# Fitting a minibinder to the chaperone HslO

The target is HslO from Salinicoccus, a molecular chaperone of the Hsp33 family; the sequence used may be a single domain. Its site consists of an N-terminal strand, a second stretch of strand and a nearby helix.

Target sequence: MMNIPIRKYLICDNQFRVFAISKDQTGTFSIEEDIAYASAFTTMLLSQEERITFNFKNENSNCFLYIDSFSQGNCFYRLPLGEASVLGTKLFVTKSKLKNFGASYNSIMQFHEFDILKNISSYYKESEQMELSFIENDKCILMIQPLPFFEETQYHYIMEELNAFQGDEERYLSKEYLVETIQVKVLKQ

Starting binder, 63 residues: EPPIFLFRVEVVSEEEFEKEMEEDFEIIKEKMKQGGKFIRVSDHKMPEEWEKMFMERYEEIKS

Modelled complex:
């Protein structure tokens, strides 16, 4: 069992949601790390009582990776054979409500390469009209979600500021920096 | 119920947490029987004591 604490902020006059995961482990990059980040981020994007399932399949429609995220923060995955570095580039997405009041809907996407976060991000952009940005370094990974009516120039400035930050991780992930300092800098523009 | 673009409403009572936890563990048990690996995502909404209760319950089911 993996426990992933995630920080969440609403910044710049409620224009952006920022989600942050600290990489407590500086180990090797692995597919399980990408699964963990995808699980954490996709669960944060669900509304109450929702579930989303991602099935990565090869050209023969065999499941190589299954990710199942529930809105309460419980996620499950299966990685058949455990050596799924060469997975299919077909993605089947099912989103549903947990009660009888909702209907499920399905999306099928084809990609040129297997990349969990990129492929899932493309699903959100194409199927949910939700543009997601990621910033990753050796210490953490951030997901930035612009909300409706965001200012495009402020979005670009925030991404530049976050990519240019020089300092320790504790400050980078802090409410003081992400909520307060970023807002002051944006207002000066 | 919060708007879709805001954060989820937090659980505010121990009774609501315990009910939600029992519903969660029914699903967790079924998924683990199917060979699923479990990931718990926590967003610091809950008191540390309640998250500790959740983790203790998980260890009971795992064994």
């Amino acid at each position: 069992m993996m426990n992933i604490p995630i920080r969440k902020y609403l910044i710049c006059d409620n224009q952006f949601r920022v989600f942050a995961i600290s990489k407590d482990q500086t180990g090797t990059f692995s597919i399980e790390e990408d699964i963990a980040y995808a699980s954490a981020f996709t669960t944060m994007l669900l509304s109450q009582e929702e579930r989303i399932t991602f099935n990565f399949k090869n050209e023969n429609s065999n499941c190589f990776l299954y990710i199942d995220s529930f809105s309460q923060g419980n996620c499950f995955y299966r990685l058949p054979l455990g050596e799924a570095s060469v997975l299919g580039t077909k993605l089947f997405v099912t989103k549903s409500k947990l009660k009888n009041f909702g209907a499920s809907y399905n999306s099928i996407m084809q990609f040129h390469e297997f990349d969990i976060l990129k492929n899932i991000s493309s699903y959100y952009k194409e199927s949910e009209q939700m543009e997601l940005s990621f910033i990753e370094n050796d210490k953490c990974i951030l997901m930035i979600q612009p909300l409706p009516f965001f200012e495009e120039t402020q979005y670009h400035y925030i991404m530049e500021e976050l990519n240019a930050f020089q300092g320790d991780e504790e400050r980078y992930l802090s409410k003081e920096y992400l909520v307060e300092t970023i807002q002051v800098k944006v207002l000066k523009q | 119920e919060p708007p879709i673009f805001l954060f989820r409403v937090e659980v505010v009572s121990e009774e609501e947490f315990e009910k939600e936890m029992e519903e969660d563990f029914e699903i967790i048990k079924e998924k683990m029987k199917q060979g699923g690996k479990f990931i718990r995502v926590s967003d610091h909404k809950m008191p540390e004591e309640w998250e500790k209760m959740f983790m203790e319950r998980y260890e009971e089911i795992k064994s």

Binder residues 37 to 43 form a strand that pairs with the target's Met2 to Ile6 and Gly73 to Tyr77, while the binder's first helix lies over target Phe70 and Phe76. All structures and outcomes here are inferred from computer predictions, not measured. Each round changes the best binder so far, called the reference, and is compared with it.

## Round 1

Q: Weaker or stronger: the binder with isoleucine 4 to asparagine?

A: Much stronger, by prediction, and it becomes the reference. Neither side chain at this loop position touches the target consistently, so contacts do not explain the gain.

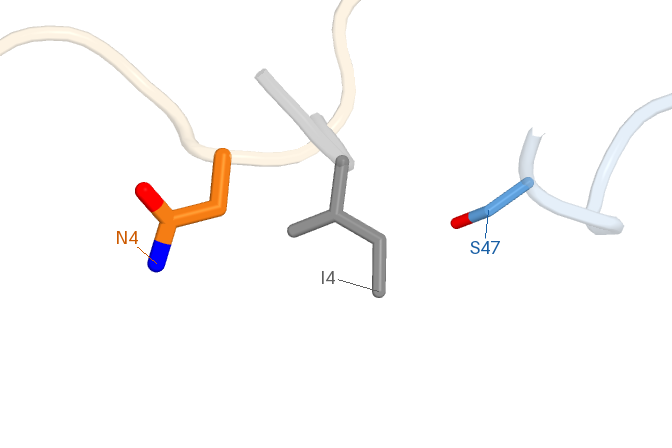
Isoleucine 4 to asparagine near target Ser47, with the old side chain gray, the new one orange and the target blue. Each close-up shows one of several predicted models, with close polar atoms joined by dashes; some don't hold up in repeat predictions, and the text doesn't count them.

## Round 2

Q: Could aspartate 43 to serine weaken the interaction?

A: Yes, it is predicted to, so Asp43 stays. At the end of the binder's strand, it forms a salt bridge with target Lys8. Serine, short and uncharged, only grazes target Ile6, and the lost charge pair probably accounts for the drop.

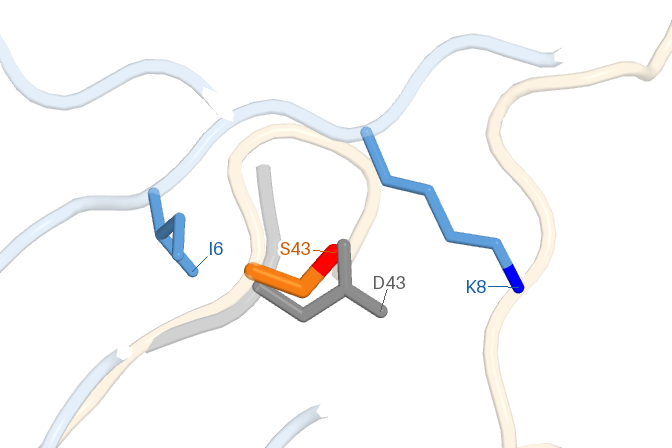
Aspartate 43 to serine, with target Ile6 and Lys8.

## Round 3

Q: Are glutamate 1 to aspartate, phenylalanine 7 to tyrosine and phenylalanine 38 to tryptophan together expected to increase affinity?

A: No; a large decrease is expected, and all are dropped. In the reference, Glu1 has no lasting contact, Phe7 lies against target Lys8, Leu10, Arg17 and Phe19, and Phe38 against target Met1, Asn74 and Phe76. The variant cannot be placed reliably. Tryptophan may crowd the strand, but no change is tested alone.

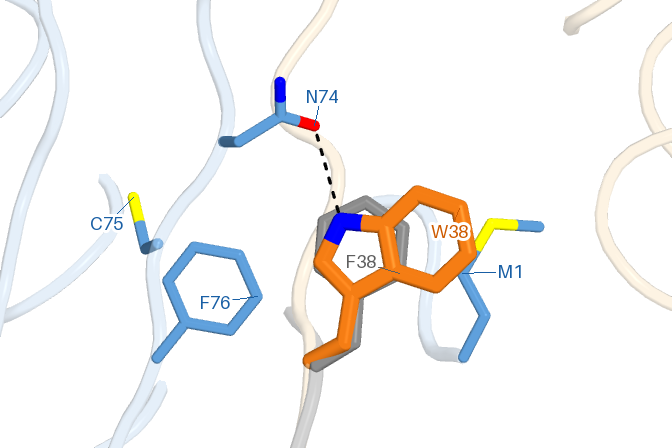
Phenylalanine 38 to tryptophan, with target Met1, Asn74 and Phe76.

## Round 4

Q: With arginine 8 to tyrosine, valine 9 to leucine and isoleucine 28 to lysine, does the binder hold more tightly or more loosely?

A: Far more loosely in the prediction, so the reference stands. The binder's loop residue Arg8 hydrogen-bonds to the backbone of target Ser71, Val9 brushes target Gln48, and Ile28 meets target Asn74 and Phe76. No dependable pose emerges for the variant. Losing the hydrogen bond or putting a charge on a hydrophobic patch could each be costly.

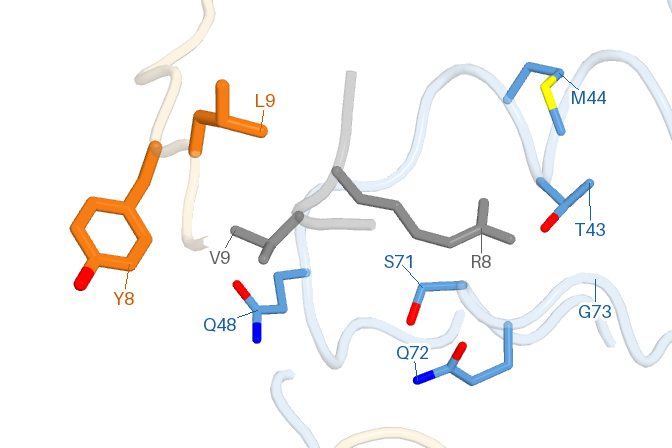
Arginine 8 to tyrosine and valine 9 to leucine, overlaid on the earlier pose near target Gln48, Ser71 and Gln72.

## Round 5

Q: Tighter or looser binding after isoleucine 27 to threonine?

A: Much looser, as modelled, and Ile27 is kept. From the first helix it rests on target Phe70, whereas threonine only skims target Phe76. The binder shifts, its Lys37 gaining a salt bridge to target Glu32 and its Ile39 leaving target Ile35. A smaller, polar side chain seems to cover this aromatic surface poorly.

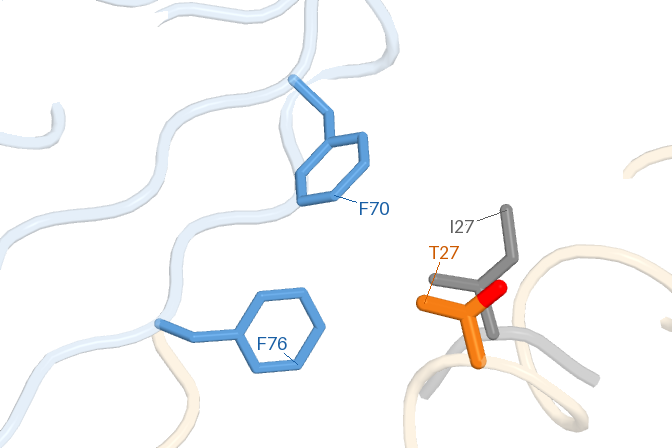
Isoleucine 27 to threonine, with target Phe70 and Phe76.

## Round 6

Q: Do arginine 8 to lysine, aspartate 43 to tyrosine and lysine 45 to arginine tend to improve or spoil binding?

A: They are predicted to spoil it badly and are discarded. Binder position 8 loses its hold on target Gln48, Ser71 and Gln72, and position 45 its faint touch on target Lys8. Tyr43 leans on target Met44 in place of the salt bridge, and the pose moves. Round 2 makes that bridge a plausible part of the loss.

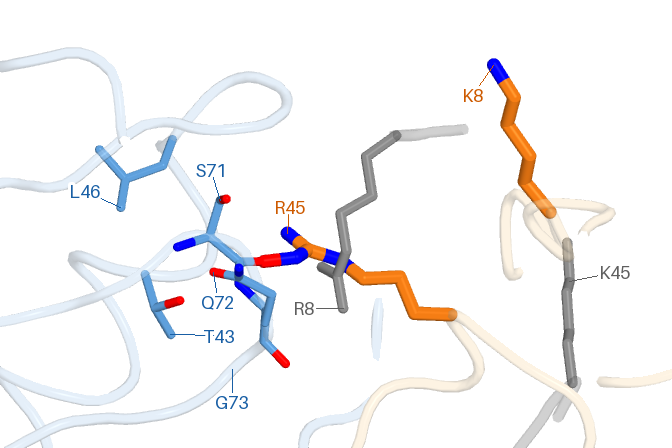
Arginine 8 to lysine and lysine 45 to arginine, with the old binder overlaid on the new pose near target Leu46, Ser71 and Gln72.

## Round 7

Q: Weaker or stronger: the binder with lysine 37 to arginine, phenylalanine 38 to arginine and arginine 40 to lysine?

A: Far weaker, by prediction, and none is kept. In the reference strand, Lys37 pairs with target Tyr77, Phe38 lies among target Met1, Asn74 and Phe76, and Arg40 hydrogen-bonds to target Gln72 and Asn74. The variant has no trustworthy pose. Replacing the ring with a charge is the most drastic change, though blame cannot be assigned.

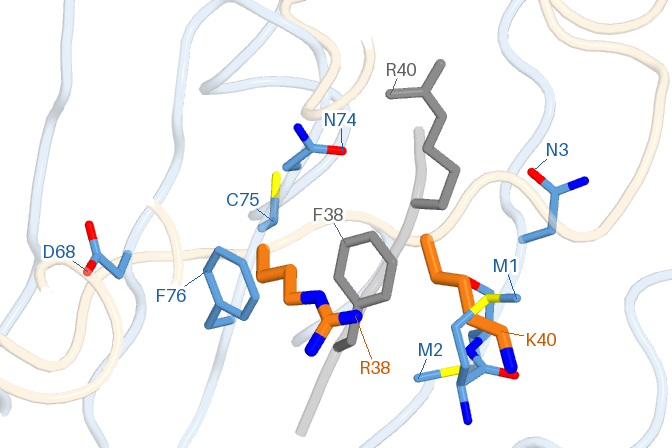
Arginine 40 to lysine and phenylalanine 38 to arginine, overlaid on the earlier pose near target Met1, Asn74 and Phe76.

## Round 8

Q: Could glycine 36 to phenylalanine, phenylalanine 38 to tyrosine and serine 42 to threonine weaken the interaction?

A: Unlikely; they are predicted to strengthen it, and all three enter the reference. Gly36, just before the strand, hardly reaches the target, while Phe36 spreads over target Tyr66, Phe76, Tyr77 and Arg78. Tyr38 keeps the old ring's contacts and adds a hydrogen bond to target Asn74. Thr42 retains serine's bonds to target Asn3, Ile4 and Ile6.

Elsewhere, binder Ile27 gains target Phe76, while binder Arg40 gives up its bonds to target Gln72 and Asn74. Wider aromatic contact and the new hydrogen bond plausibly outweigh such losses, but the credit belongs to the set.

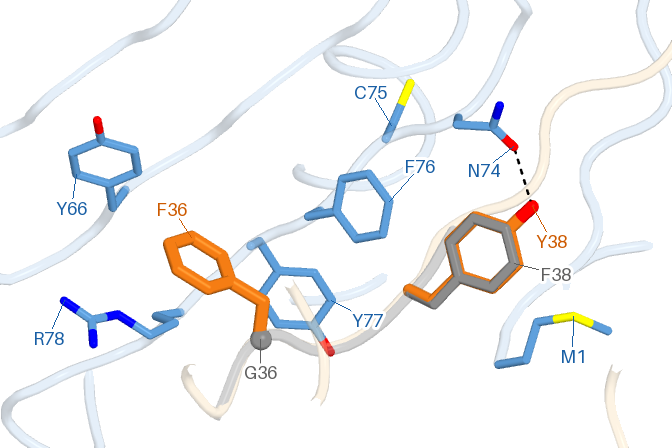
Phenylalanine 38 to tyrosine and glycine 36 to phenylalanine, with target Met1, Tyr66, Asn74, Phe76, Tyr77 and Arg78.

## Round 9

Q: Is histidine 44 to glutamate expected to increase affinity?

A: No; little difference is expected, so His44 remains. Just beyond the strand, both residues touch target Arg7 and make a backbone bond to target Ile6. Glutamate adds a salt bridge to that arginine and touches target Pro5, but competition from water may cancel the benefit.

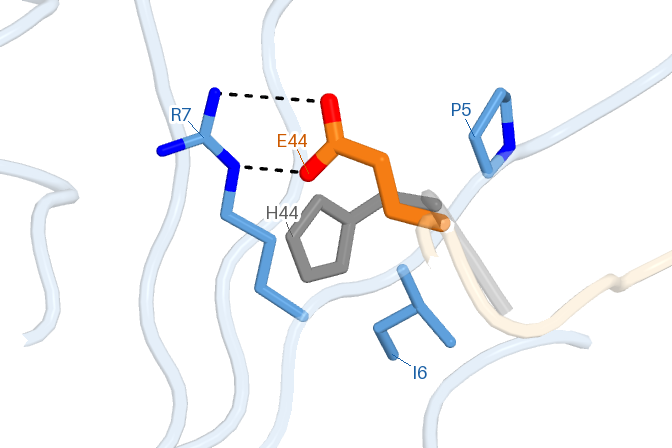
Histidine 44 to glutamate, with target Pro5, Ile6 and Arg7.

## Round 10

Q: With phenylalanine 7 to leucine, aspartate 24 to glutamine and histidine 44 to glutamate, does the binder hold more tightly or more loosely?

A: Neither; predicted binding is similar, and the reference stands. Binder Phe7 by now only brushes target Lys8, so Leu7, with no regular contact, gives up little. In the first helix, Gln24 preserves aspartate's hydrogen bond to target Asn74 and reaches target Gln72. Glu44 again pairs with target Arg7.

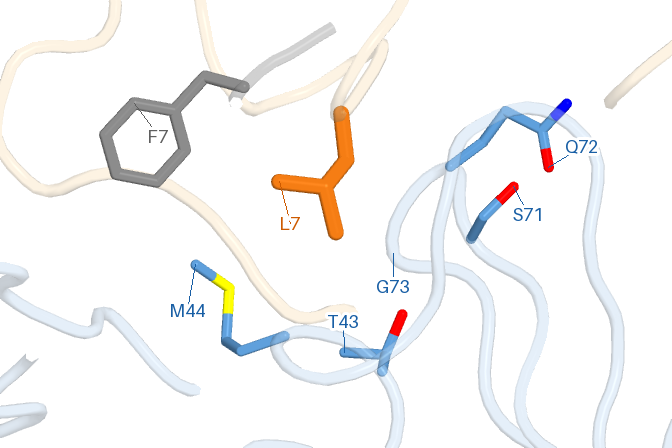
Phenylalanine 7 to leucine, with the old binder overlaid on the new pose near target Met44, Ser71 and Gln72.

## Round 11

Q: Tighter or looser binding after glutamate 1 to glycine, arginine 40 to valine and histidine 44 to aspartate?

A: Looser, as modelled, so they are dropped. Val40 keeps the backbone bonds to target Met2 and Ile4 but trades arginine's contact with target Met1 for one with Asn3. Gly1 grazes target Pro148, and Asp44 forms a salt bridge to target Arg7. The shorter side chain at 40 is a possible cause.

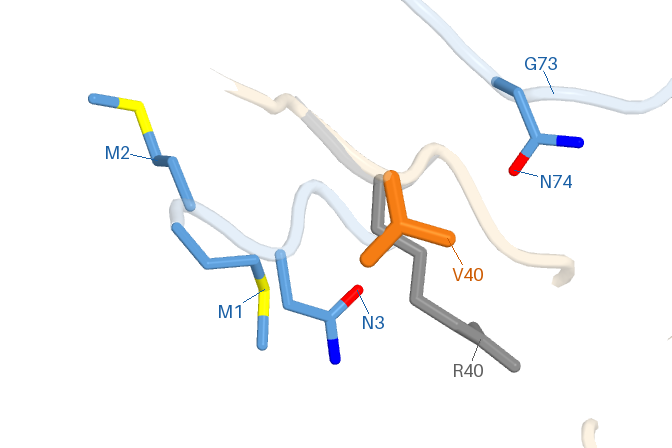
Arginine 40 to valine, with target Met1, Met2 and Asn3.

## Round 12

Q: Do aspartate 24 to glutamine, arginine 40 to alanine and histidine 44 to aspartate tend to improve or spoil binding?

A: They are predicted to spoil it, and the reference holds. Ala40 keeps only its backbone bonds, losing target Met1. Gln24 behaves as in round 10, and Asp44 pairs with target Arg7 but loses the backbone bond to target Ile6. This round and round 11 both shorten Arg40, but both also carry Asp44, so the cause remains open.

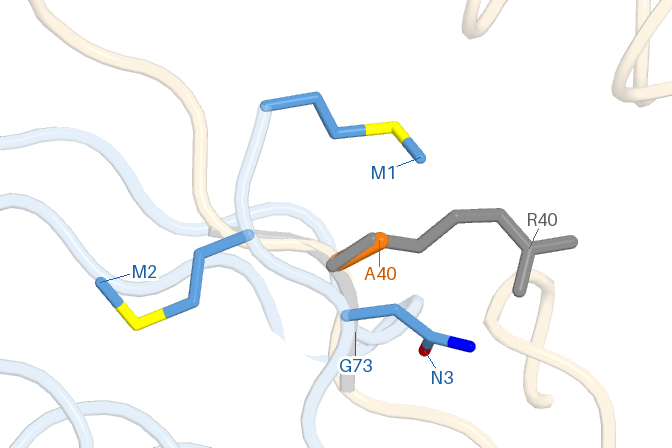
Arginine 40 to alanine, with target Met1, Met2 and Asn3.

## Round 13

Q: Weaker or stronger: the binder with phenylalanine 36 to lysine?

A: Much weaker, by prediction, so Phe36 stays. Its ring covers target Tyr66, Phe76, Tyr77 and Arg78, and with lysine no credible pose is found. Since glycine was tolerated earlier, the lost ring may not be the whole reason: a positive charge near target Arg78 may also be repelled.

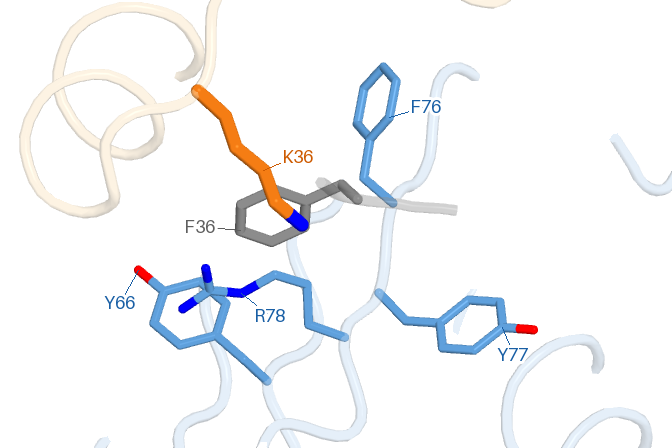
Phenylalanine 36 to lysine, overlaid on the earlier pose with target Tyr66, Phe76, Tyr77 and Arg78.

## Round 14

Q: Could histidine 44 to aspartate, on its own, weaken the interaction?

A: Unlikely; predicted binding stays similar, and His44 is retained. Aspartate here touches target Ile6 and Arg7 only lightly, so histidine's closer contacts seem dispensable. This makes the loss of binder Arg40 the likelier explanation for rounds 11 and 12.

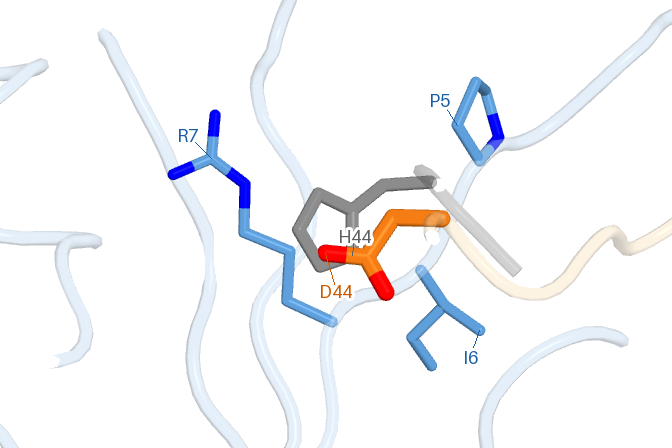
Histidine 44 to aspartate, with target Pro5, Ile6 and Arg7.

## Round 15

Q: Is isoleucine 28 to valine expected to increase affinity?

A: No; about the same affinity is expected, and Ile28 stays. Both side chains reach target Phe76 from the first helix. Valine is smaller but still hydrophobic, which apparently suffices.

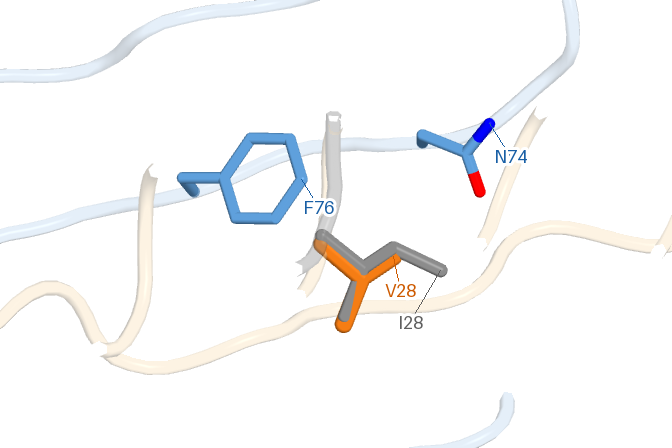
Isoleucine 28 to valine, with target Asn74 and Phe76.

## Round 16

Q: With valine 41 to methionine, does the binder hold more tightly or more loosely?

A: Neither, by prediction, so Val41 remains. In the strand, it faces target Ile6, Ala40, Thr43 and Gly73. Methionine keeps these and reaches target Met44, while binder Ile39 loses target Ile35. There seems to be room for a longer hydrophobic side chain, without net reward.

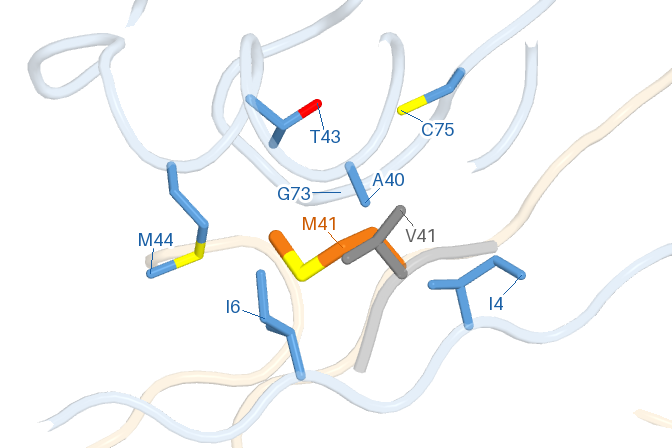
Valine 41 to methionine, with target Ile6, Ala40, Thr43, Met44 and Gly73.

## Round 17

Q: Tighter or looser binding after isoleucine 39 to valine?

A: Neither, really, as modelled, and Ile39 is kept. Valine no longer reaches target Ile35 but still meets target Ala36, Ser39, Cys75 and Tyr77. Both residues suit a strand, and the shared contacts appear to be enough.

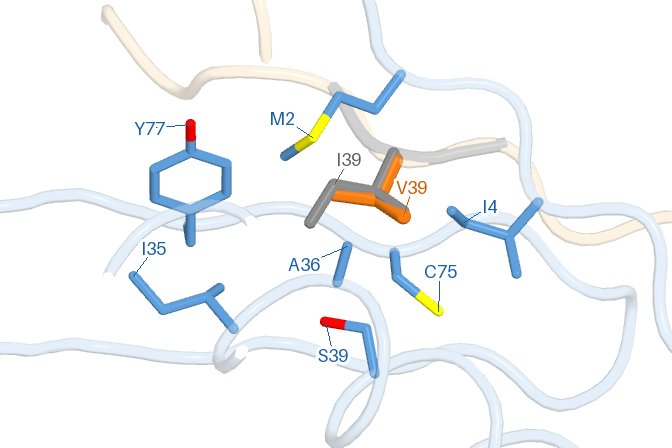
Isoleucine 39 to valine, with target Ile35, Ala36, Ser39, Cys75 and Tyr77.

## Round 18

Q: Does glutamine 34 to lysine tend to improve or spoil binding?

A: It is predicted to do neither, so the reference stands. From the end of the first helix, either residue only skims target Arg78, probably too lightly for charge to matter.

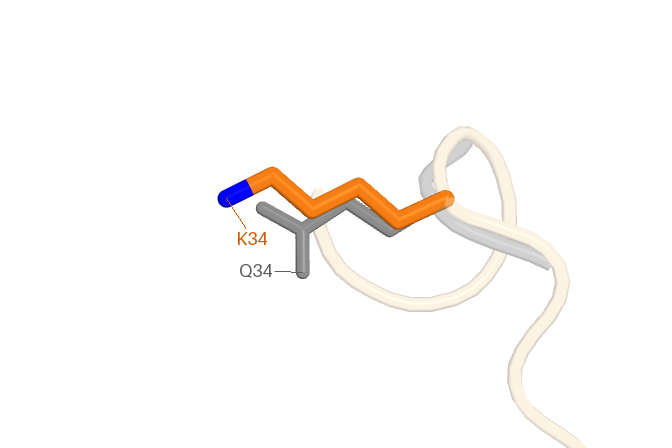
Glutamine 34 to lysine, with no target residue near enough to be drawn.

## What this target wants

The best design is that of round 8, carrying Asn4, Phe36, Tyr38 and Thr42. It has a confidently modelled interface and is predicted to bind far better than the start.

Final binder: EPPNFLFRVEVVSEEEFEKEMEEDFEIIKEKMKQGFKYIRVTDHKMPEEWEKMFMERYEEIKS

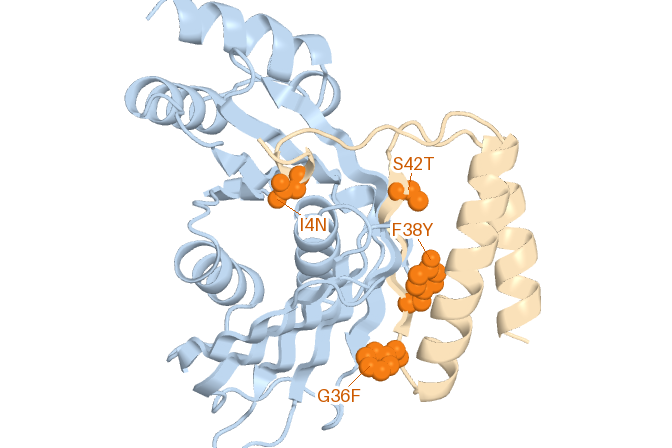
The final complex, with the target pale blue, the binder pale orange and side chains that differ from the start as orange spheres.

The predictions favor a binder strand at 37 to 43 whose backbone pairs with both target strands. It carries hydrophobic side chains at 39 and 41, where size has some latitude, probably a long arginine at 40, and aspartate at 43 opposite target Lys8. Around target Phe70 and Phe76, they favor isoleucine at binder position 27, isoleucine or valine at 28, and aromatic rings at 36 and 38, though Tyr38 and Thr42 are supported only together with Phe36. Asparagine at 4 is favored for reasons the contacts leave unclear.

The changes to avoid, by prediction, are threonine at 27, lysine at 36 and losing the acid at 43. Shortening Arg40, replacing Arg8 and putting a charge at 28 or 38 are suspect, though tried only in combination. An acid at 44 or lysine at 34 brings no predicted gain.